# Designing a minibinder for a helical patch of SAB2452

A tyrosine, offering both an aromatic ring and a hydrogen-bonding hydroxyl, lies near a methionine and an arginine on SAB2452, an HTH-type transcriptional regulator from Staphylococcus aureus. Every structure and outcome here comes from prediction, and nothing has been measured.

Target sequence: MRKDAIENRQRIEEIAHKLFDEEGVENISMNRIAKELGIGMGTLYRHFKDKSDLCFYVIQRDLNTFITQFKQIKDDYHSDYEVMKVSLDYLLQFKIDNKTLLHCIEAGNNKLRFYQSAFYQELFDFYYDLFKSDDDIFTKFKTDMLLQSLSTSVFAFQIEHRHISIEAYRNYLLNIYLDEVERND

Starting binder, 67 residues: DSSSSSSSRRPTRAEMEYNLEQAKRLGNEELIEAAEVLLETGSEELYEDYNALLFEYQQEQEEEEQQ

Modelled complex:
Amino acid sequence: MRKDAIENRQRIEEIAHKLFDEEGVENISMNRIAKELGIGMGTLYRHFKDKSDLCFYVIQRDLNTFITQFKQIKDDYHSDYEVMKVSLDYLLQFKIDNKTLLHCIEAGNNKLRFYQSAFYQELFDFYYDLFKSDDDIFTKFKTDMLLQSLSTSVFAFQIEHRHISIEAYRNYLLNIYLDEVERND
Amino acid sequence: DSSSSSSSRRPTRAEMEYNLEQAKRLGNEELIEAAEVLLETGSEELYEDYNALLFEYQQEQEEEEQQ
Repeated sequence: MRKDAIENRQRIEEIAHKLFDEEGVENISMNRIAKELGIGMGTLYRHFKDKSDLCFYVIQRDLNTFITQFKQIKDDYHSDYEVMKVSLDYLLQFKIDNKTLLHCIEAGNNKLRFYQSAFYQELFDFYYDLFKSDDDIFTKFKTDMLLQSLSTSVFAFQIEHRHISIEAYRNYLLNIYLDEVERND
Repeated sequence: DSSSSSSSRRPTRAEMEYNLEQAKRLGNEELIEAAEVLLETGSEELYEDYNALLFEYQQEQEEEEQQ
């Protein structure tokens, strides 16, 4: 990749991140980003095939920072209850703070890409290890169901349509998933 | 069956090649680059943006000719 192409991607990321943070992803079009950069629409699409692709690129730094701290929770807490409670609180707060970017990468044509991402895999491994049992297929299914319940759209539906508080939602997830782990004895 | 679903379909290769030739005839560098990328990718999102840019350019050309 030529030096000027690398500088273009860096400038695109910086401006898009700023616009998304200030105005929300749903309010910013690819054309708006191209205009703010003073570049042609074709130049922008040469780097990112659609807004979902750009969203994934923009959030990558935030995802890496989050995962580094997220993985430490198992080392910092003594019980499965505390580990799950703290990790859910941390993950839900991250989803609130990055709602529009996460909604963008979880939806549309990028959905499979999100499920195959390092971010999703790290979340999966974290909870899979917490839930592990003799039934590997069930443990994978249980882990996937937890992560689906934590998707931005499902979380937003519960908060906005069902009027469940964030704390109550976290507590319901603890009751559903942690009690099953404790009963396996 | 009379639904307008065809308006949101992916462009065919023939349509994308026509768009590039049209952009070249117009001499608009932004349209040419966008049409080249569209031909390379087949992106429905870019196709929609390209058509909007083309329409805007043609309106500007018609206004300039009337002055």

On binder helix 2, E30, E33, V37 and E40 meet the target between G40 and R46. On binder helix 3, L46, D49 and L53 together cover target M41 and Y45, while binder E45 reaches target D50 and K51. Each mutant is made from and compared with the incumbent, the best design so far.

## Where helices 2 and 3 meet the target

What does Y50M do on helix 3?

Result: The edit is computed to be neutral and is not kept. Tyrosine and methionine alike only graze target M41, which suggests a marginal position.

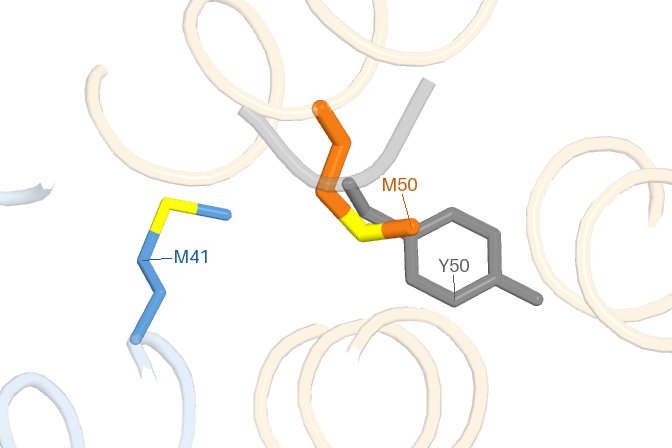
Y50M is shown with target M41, with the old side chain in gray, the new one in orange and the target in blue. Here and below, any dashes link polar atoms that lie close in one sampled model; some don't hold up in repeat predictions, and the text doesn't count them.

How does E30D/E33D/L46I/E48Q fare?

Result: The calculation strongly disfavors this mutant and cannot place it reliably. In the incumbent, binder E30 hydrogen-bonds to the backbone of target M41, E33 pairs with target R46, L46 rests on target Y45, and E48 has no lasting contact. Shortening two acids might leave their partners out of reach, but no one edit can be blamed.

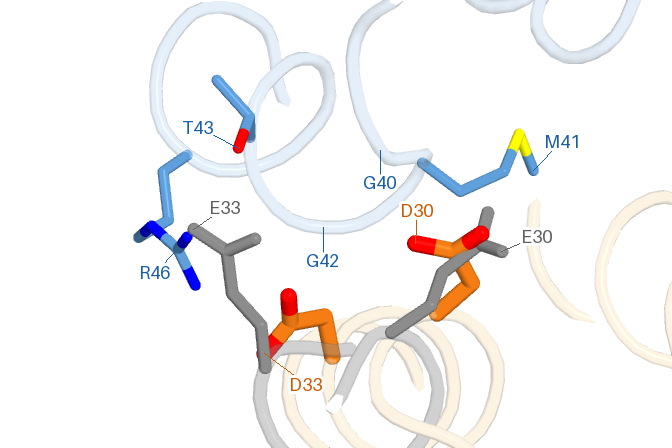
E33D and E30D are shown with target G40, M41, G42, T43 and R46.

What happens with L46W?

Result: It is computed to be strongly unfavorable. The leucine lies against target Y45, whereas the tryptophan mutant has no dependable docking position. The indole may be too bulky for that space.

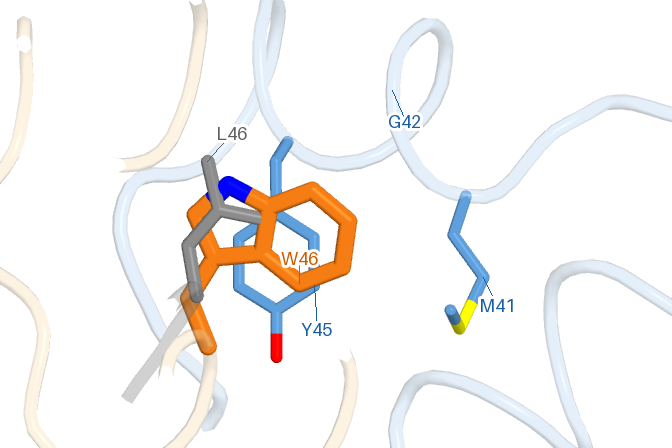
L46W is shown with target M41, G42 and Y45.

## Opposite the target's arginine

What does E33D do alone?

Result: The calculation finds little difference, and the incumbent stays. Aspartate keeps the packing against target G42 and the salt bridge to target R46, and its hydrogen bond now goes to the backbone of target T43. Either length of acid appears to serve.

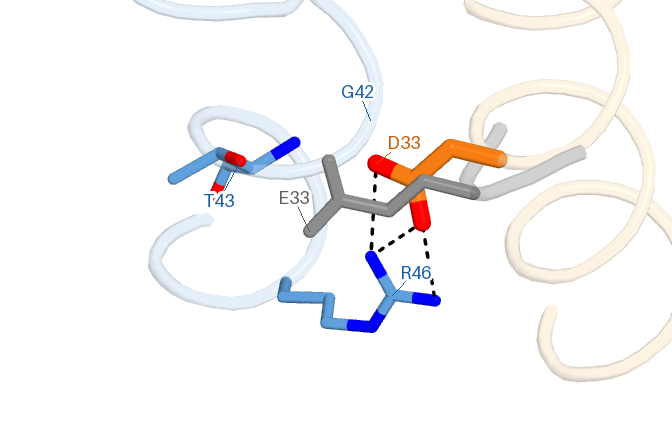
E33D is shown with target G42, T43 and R46.

How does E33H compare?

Result: This mutant is heavily disfavored by the calculation and has no trustworthy placement. Histidine is bulky and mostly uncharged, so it probably cannot replace glutamate's pairing with target R46 or its fit against target G42 and T43.

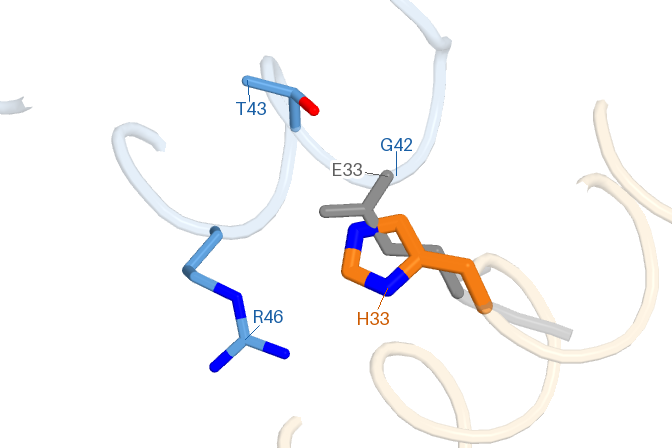
E33H is shown with target G42, T43 and R46.

And what about E33S?

Result: It is computed to be unfavorable. Serine only brushes target G42 and R46, giving up the salt bridge and the hydrogen bond to target T43. Together, the substitutions suggest that negative charge matters more here than length.

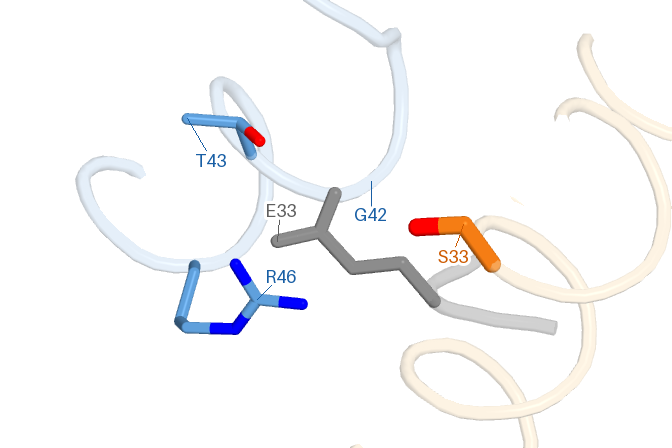
E33S is shown with target G42, T43 and R46.

## The acidic face of helix 3

What comes of D49Y?

Result: The calculation strongly disfavors it and leaves the binder's position uncertain. The aspartate nestles against target M41 and Y45 and hydrogen-bonds to the latter, an arrangement that a large aromatic ring probably cannot reproduce.

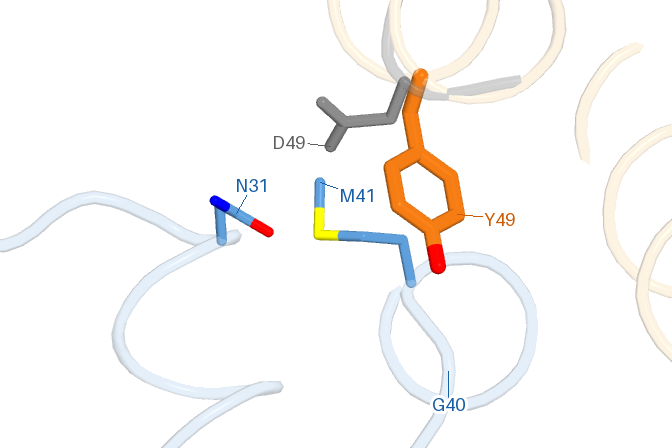
D49Y is shown with target N31, G40 and M41, with the old binder overlaid on the new pose.

What is the effect of E45Q?

Result: The edit is computed to be neutral and is set aside. Glutamine removes a negative charge near target D50, while still touching that residue and bonding to the backbone of target K51. Losses elsewhere, including binder E40's salt bridge to target R46, may offset any relief from repulsion.

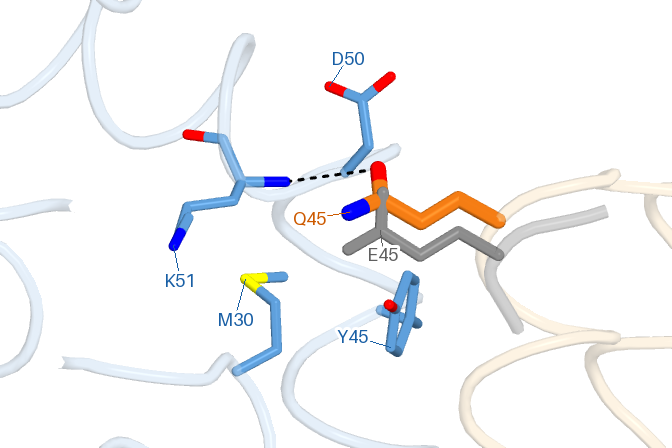
E45Q is shown with target M30, Y45, D50 and K51.

## Beside the target's loop

What does T41R do on helix 2?

Result: It is favored by the calculation, and this mutant becomes the incumbent. Threonine has no consistent partner, whereas arginine hydrogen-bonds to the backbone of target Y45 and K49. Its length and hydrogen-donating tip plausibly let it reach carbonyls that threonine cannot.

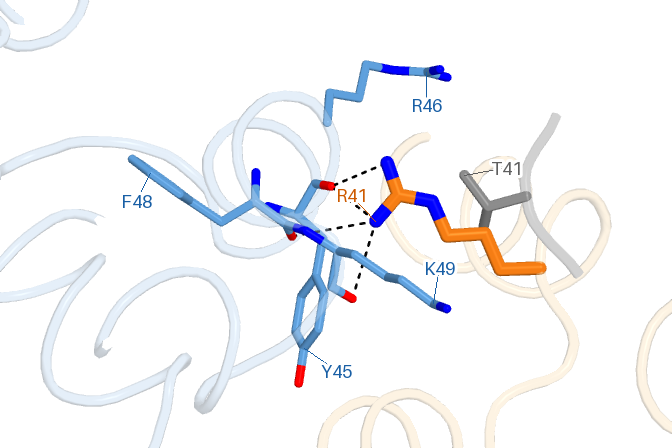
T41R is shown with target Y45, R46, F48 and K49.

How does R41I fare at the same position?

Result: The edit is computed to be unfavorable, so arginine stays. Isoleucine leans on target K49, but its side chain cannot form hydrogen bonds. Nonpolar contact seems a poor substitute for bonding to this stretch of backbone.

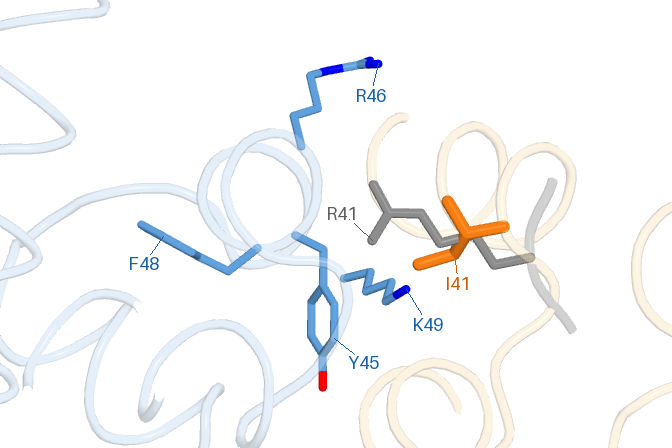
R41I is shown with target Y45, R46, F48 and K49.

## The central contacts and the outskirts

What happens with S4P/E33D/L46I/F55A?

Result: The combination is computed to be favorable, and all four edits join R41 in the incumbent. Binder D33 retains only the salt bridge to target R46, and I46 rests on target Y45 as leucine does. Binder positions 4 and 55 have no stable target contact before or after. Elsewhere, binder E45 gains packing and a hydrogen bond with target Y45, binder D49 meets target N31, and binder E40 loses its salt bridge.

No edit can take individual credit. E33D and L46I are evidently tolerated here, so their earlier setback may reflect the accompanying edits or the absence of binder R41.

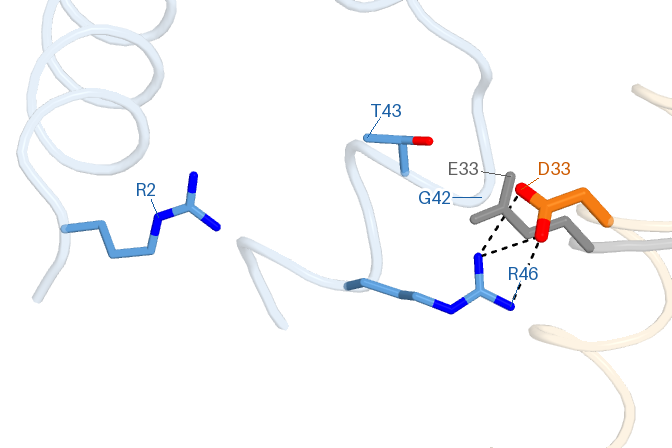
E33D is shown with target R2, G42, T43 and R46.

What comes of S2P/S5P/Q22E/N28A?

Result: The calculation neither favors nor disfavors this mutant, and it is dropped. These loop and helix 1 positions do not engage the target in either form. New contacts from binder D33 to the backbone of target G42, and from binder A34 to target M41, bring no net advantage.

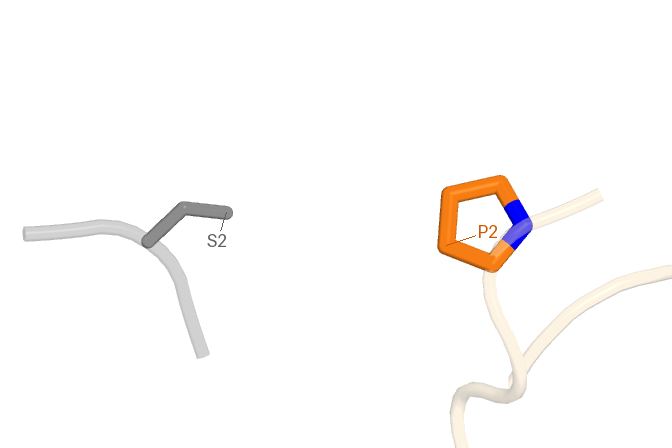
S2P is shown with the old binder overlaid on the new pose and no target residue near enough to draw.

What is the effect of E65Q?

Result: It is computed to make little difference and is not adopted. Neither side chain holds a contact with the target, which may explain the indifference, although binder E45 loses its packing against target Y45.

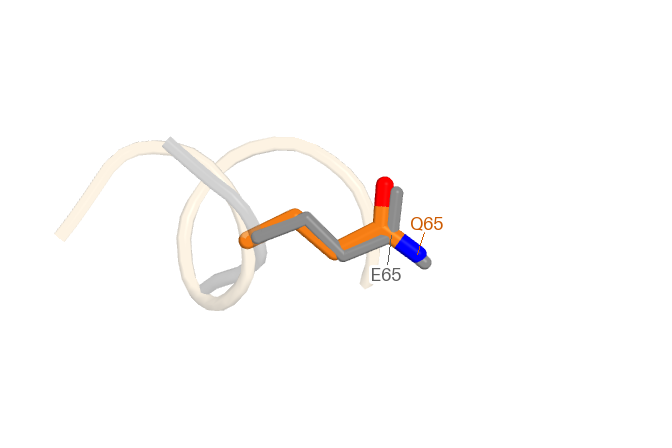
E65Q is shown with no target residue near enough to draw.

## Around the target's methionine and tyrosine

How does D49H fare?

Result: It is computed to be strongly unfavorable, with no reliable bound arrangement. The incumbent's aspartate touches target N31, M41 and Y45 and hydrogen-bonds to that tyrosine. Both ring replacements fare badly here, suggesting a need for a compact acid, though size and charge are not tested separately.

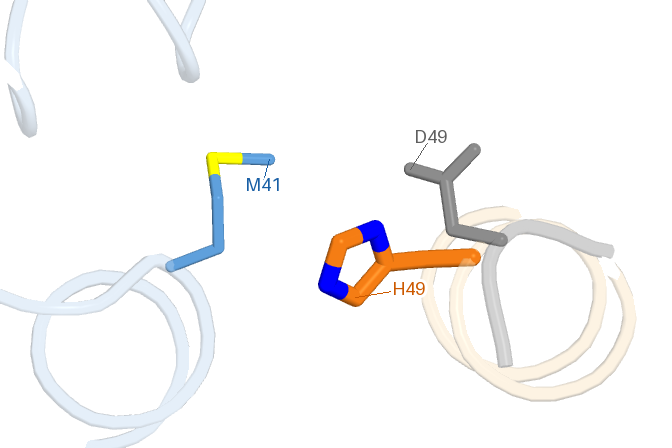
D49H is shown with target M41, with the old binder overlaid on the new pose.

What happens with M16R/A34L/E48Q/A52D?

Result: The calculation strongly disfavors this mutant. Binder L34 settles against target M41 and Y45, where alanine only skims the methionine. Binder D52 loses alanine's faint touch on target N31, and binder positions 16 and 48 remain unengaged. Binder E36 gains a salt bridge to target R46, while binder E45 and D49 lose packing against target Y45 and N31, respectively. These contacts do not readily explain so large a drop.

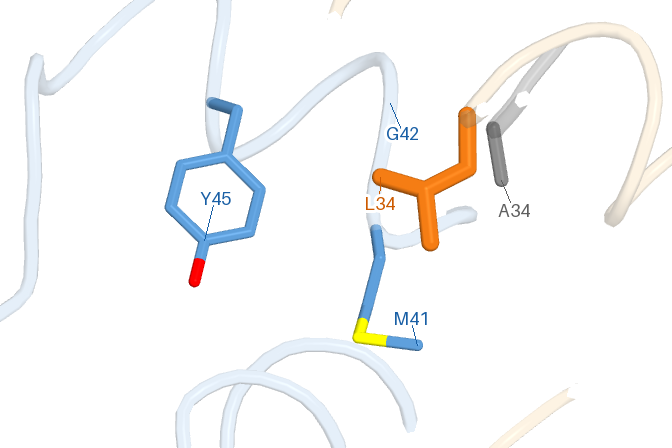
A34L is shown with target M41, G42 and Y45.

What does A34L do alone?

Result: It is favored by the calculation and enters the incumbent. Leucine again turns a glancing contact into packing against target M41 and Y45, probably filling nonpolar space that alanine leaves open, though binder D49 loses touch with target N31. The previous mutant's drop therefore seems to involve its other edits, singly or in combination.

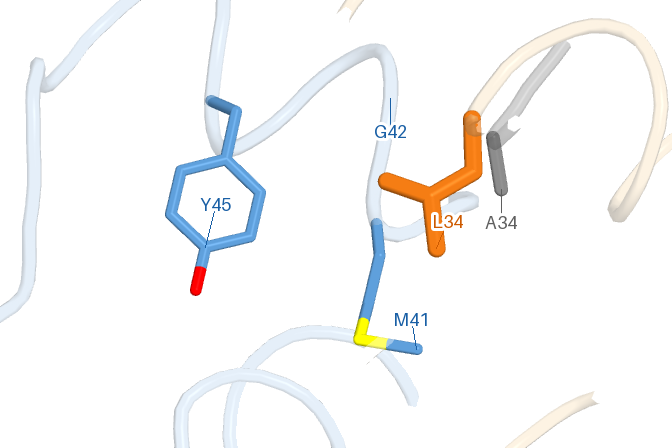
A34L is shown with target M41, G42 and Y45.

## The whole interface

The best design carries S4P/E33D/A34L/T41R/L46I/F55A. The calculation strongly favors it over the start, and its interface is predicted with moderate confidence.

Final sequence: DSSPSSSSRRPTRAEMEYNLEQAKRLGNEELIDLAEVLLERGSEEIYEDYNALLAEYQQEQEEEEQQ

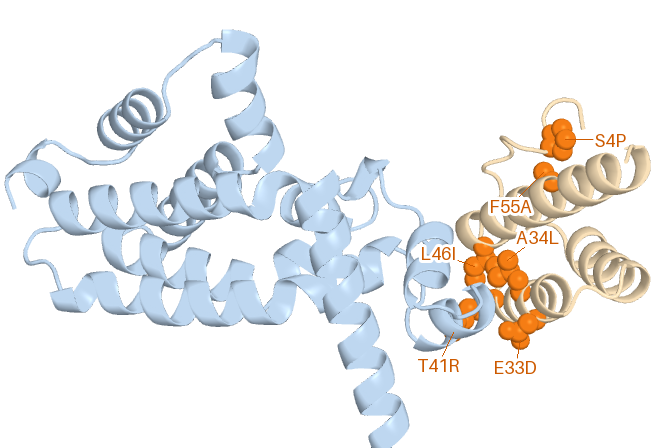
The final complex is shown with the target in pale blue, the binder in pale orange and side chains that differ from the start as orange spheres.

The predictions favor a binder that surrounds target M41 and Y45 with medium-sized aliphatic side chains, here L34, I46 and L53, while binder V37 covers target G42 and R46. They also favor an acid of either length at binder position 33 for target R46, an arginine at binder position 41 to reach the target backbone, and an aspartate at binder position 49 to hydrogen-bond with target Y45.

Binder E45 bonds to target Y45 and the backbone of target K51, though glutamine does about as well in the starting design. Binder E56 pairs with target K35 but, like binder V37 and L53, is never varied, so its importance is untested.

On the binder, the predictions argue against tryptophan at 46, tyrosine or histidine at 49, serine or histidine at 33, and isoleucine in place of arginine at 41. Added bulk is favored at 34, where there seems to be room for it against the target's methionine and tyrosine.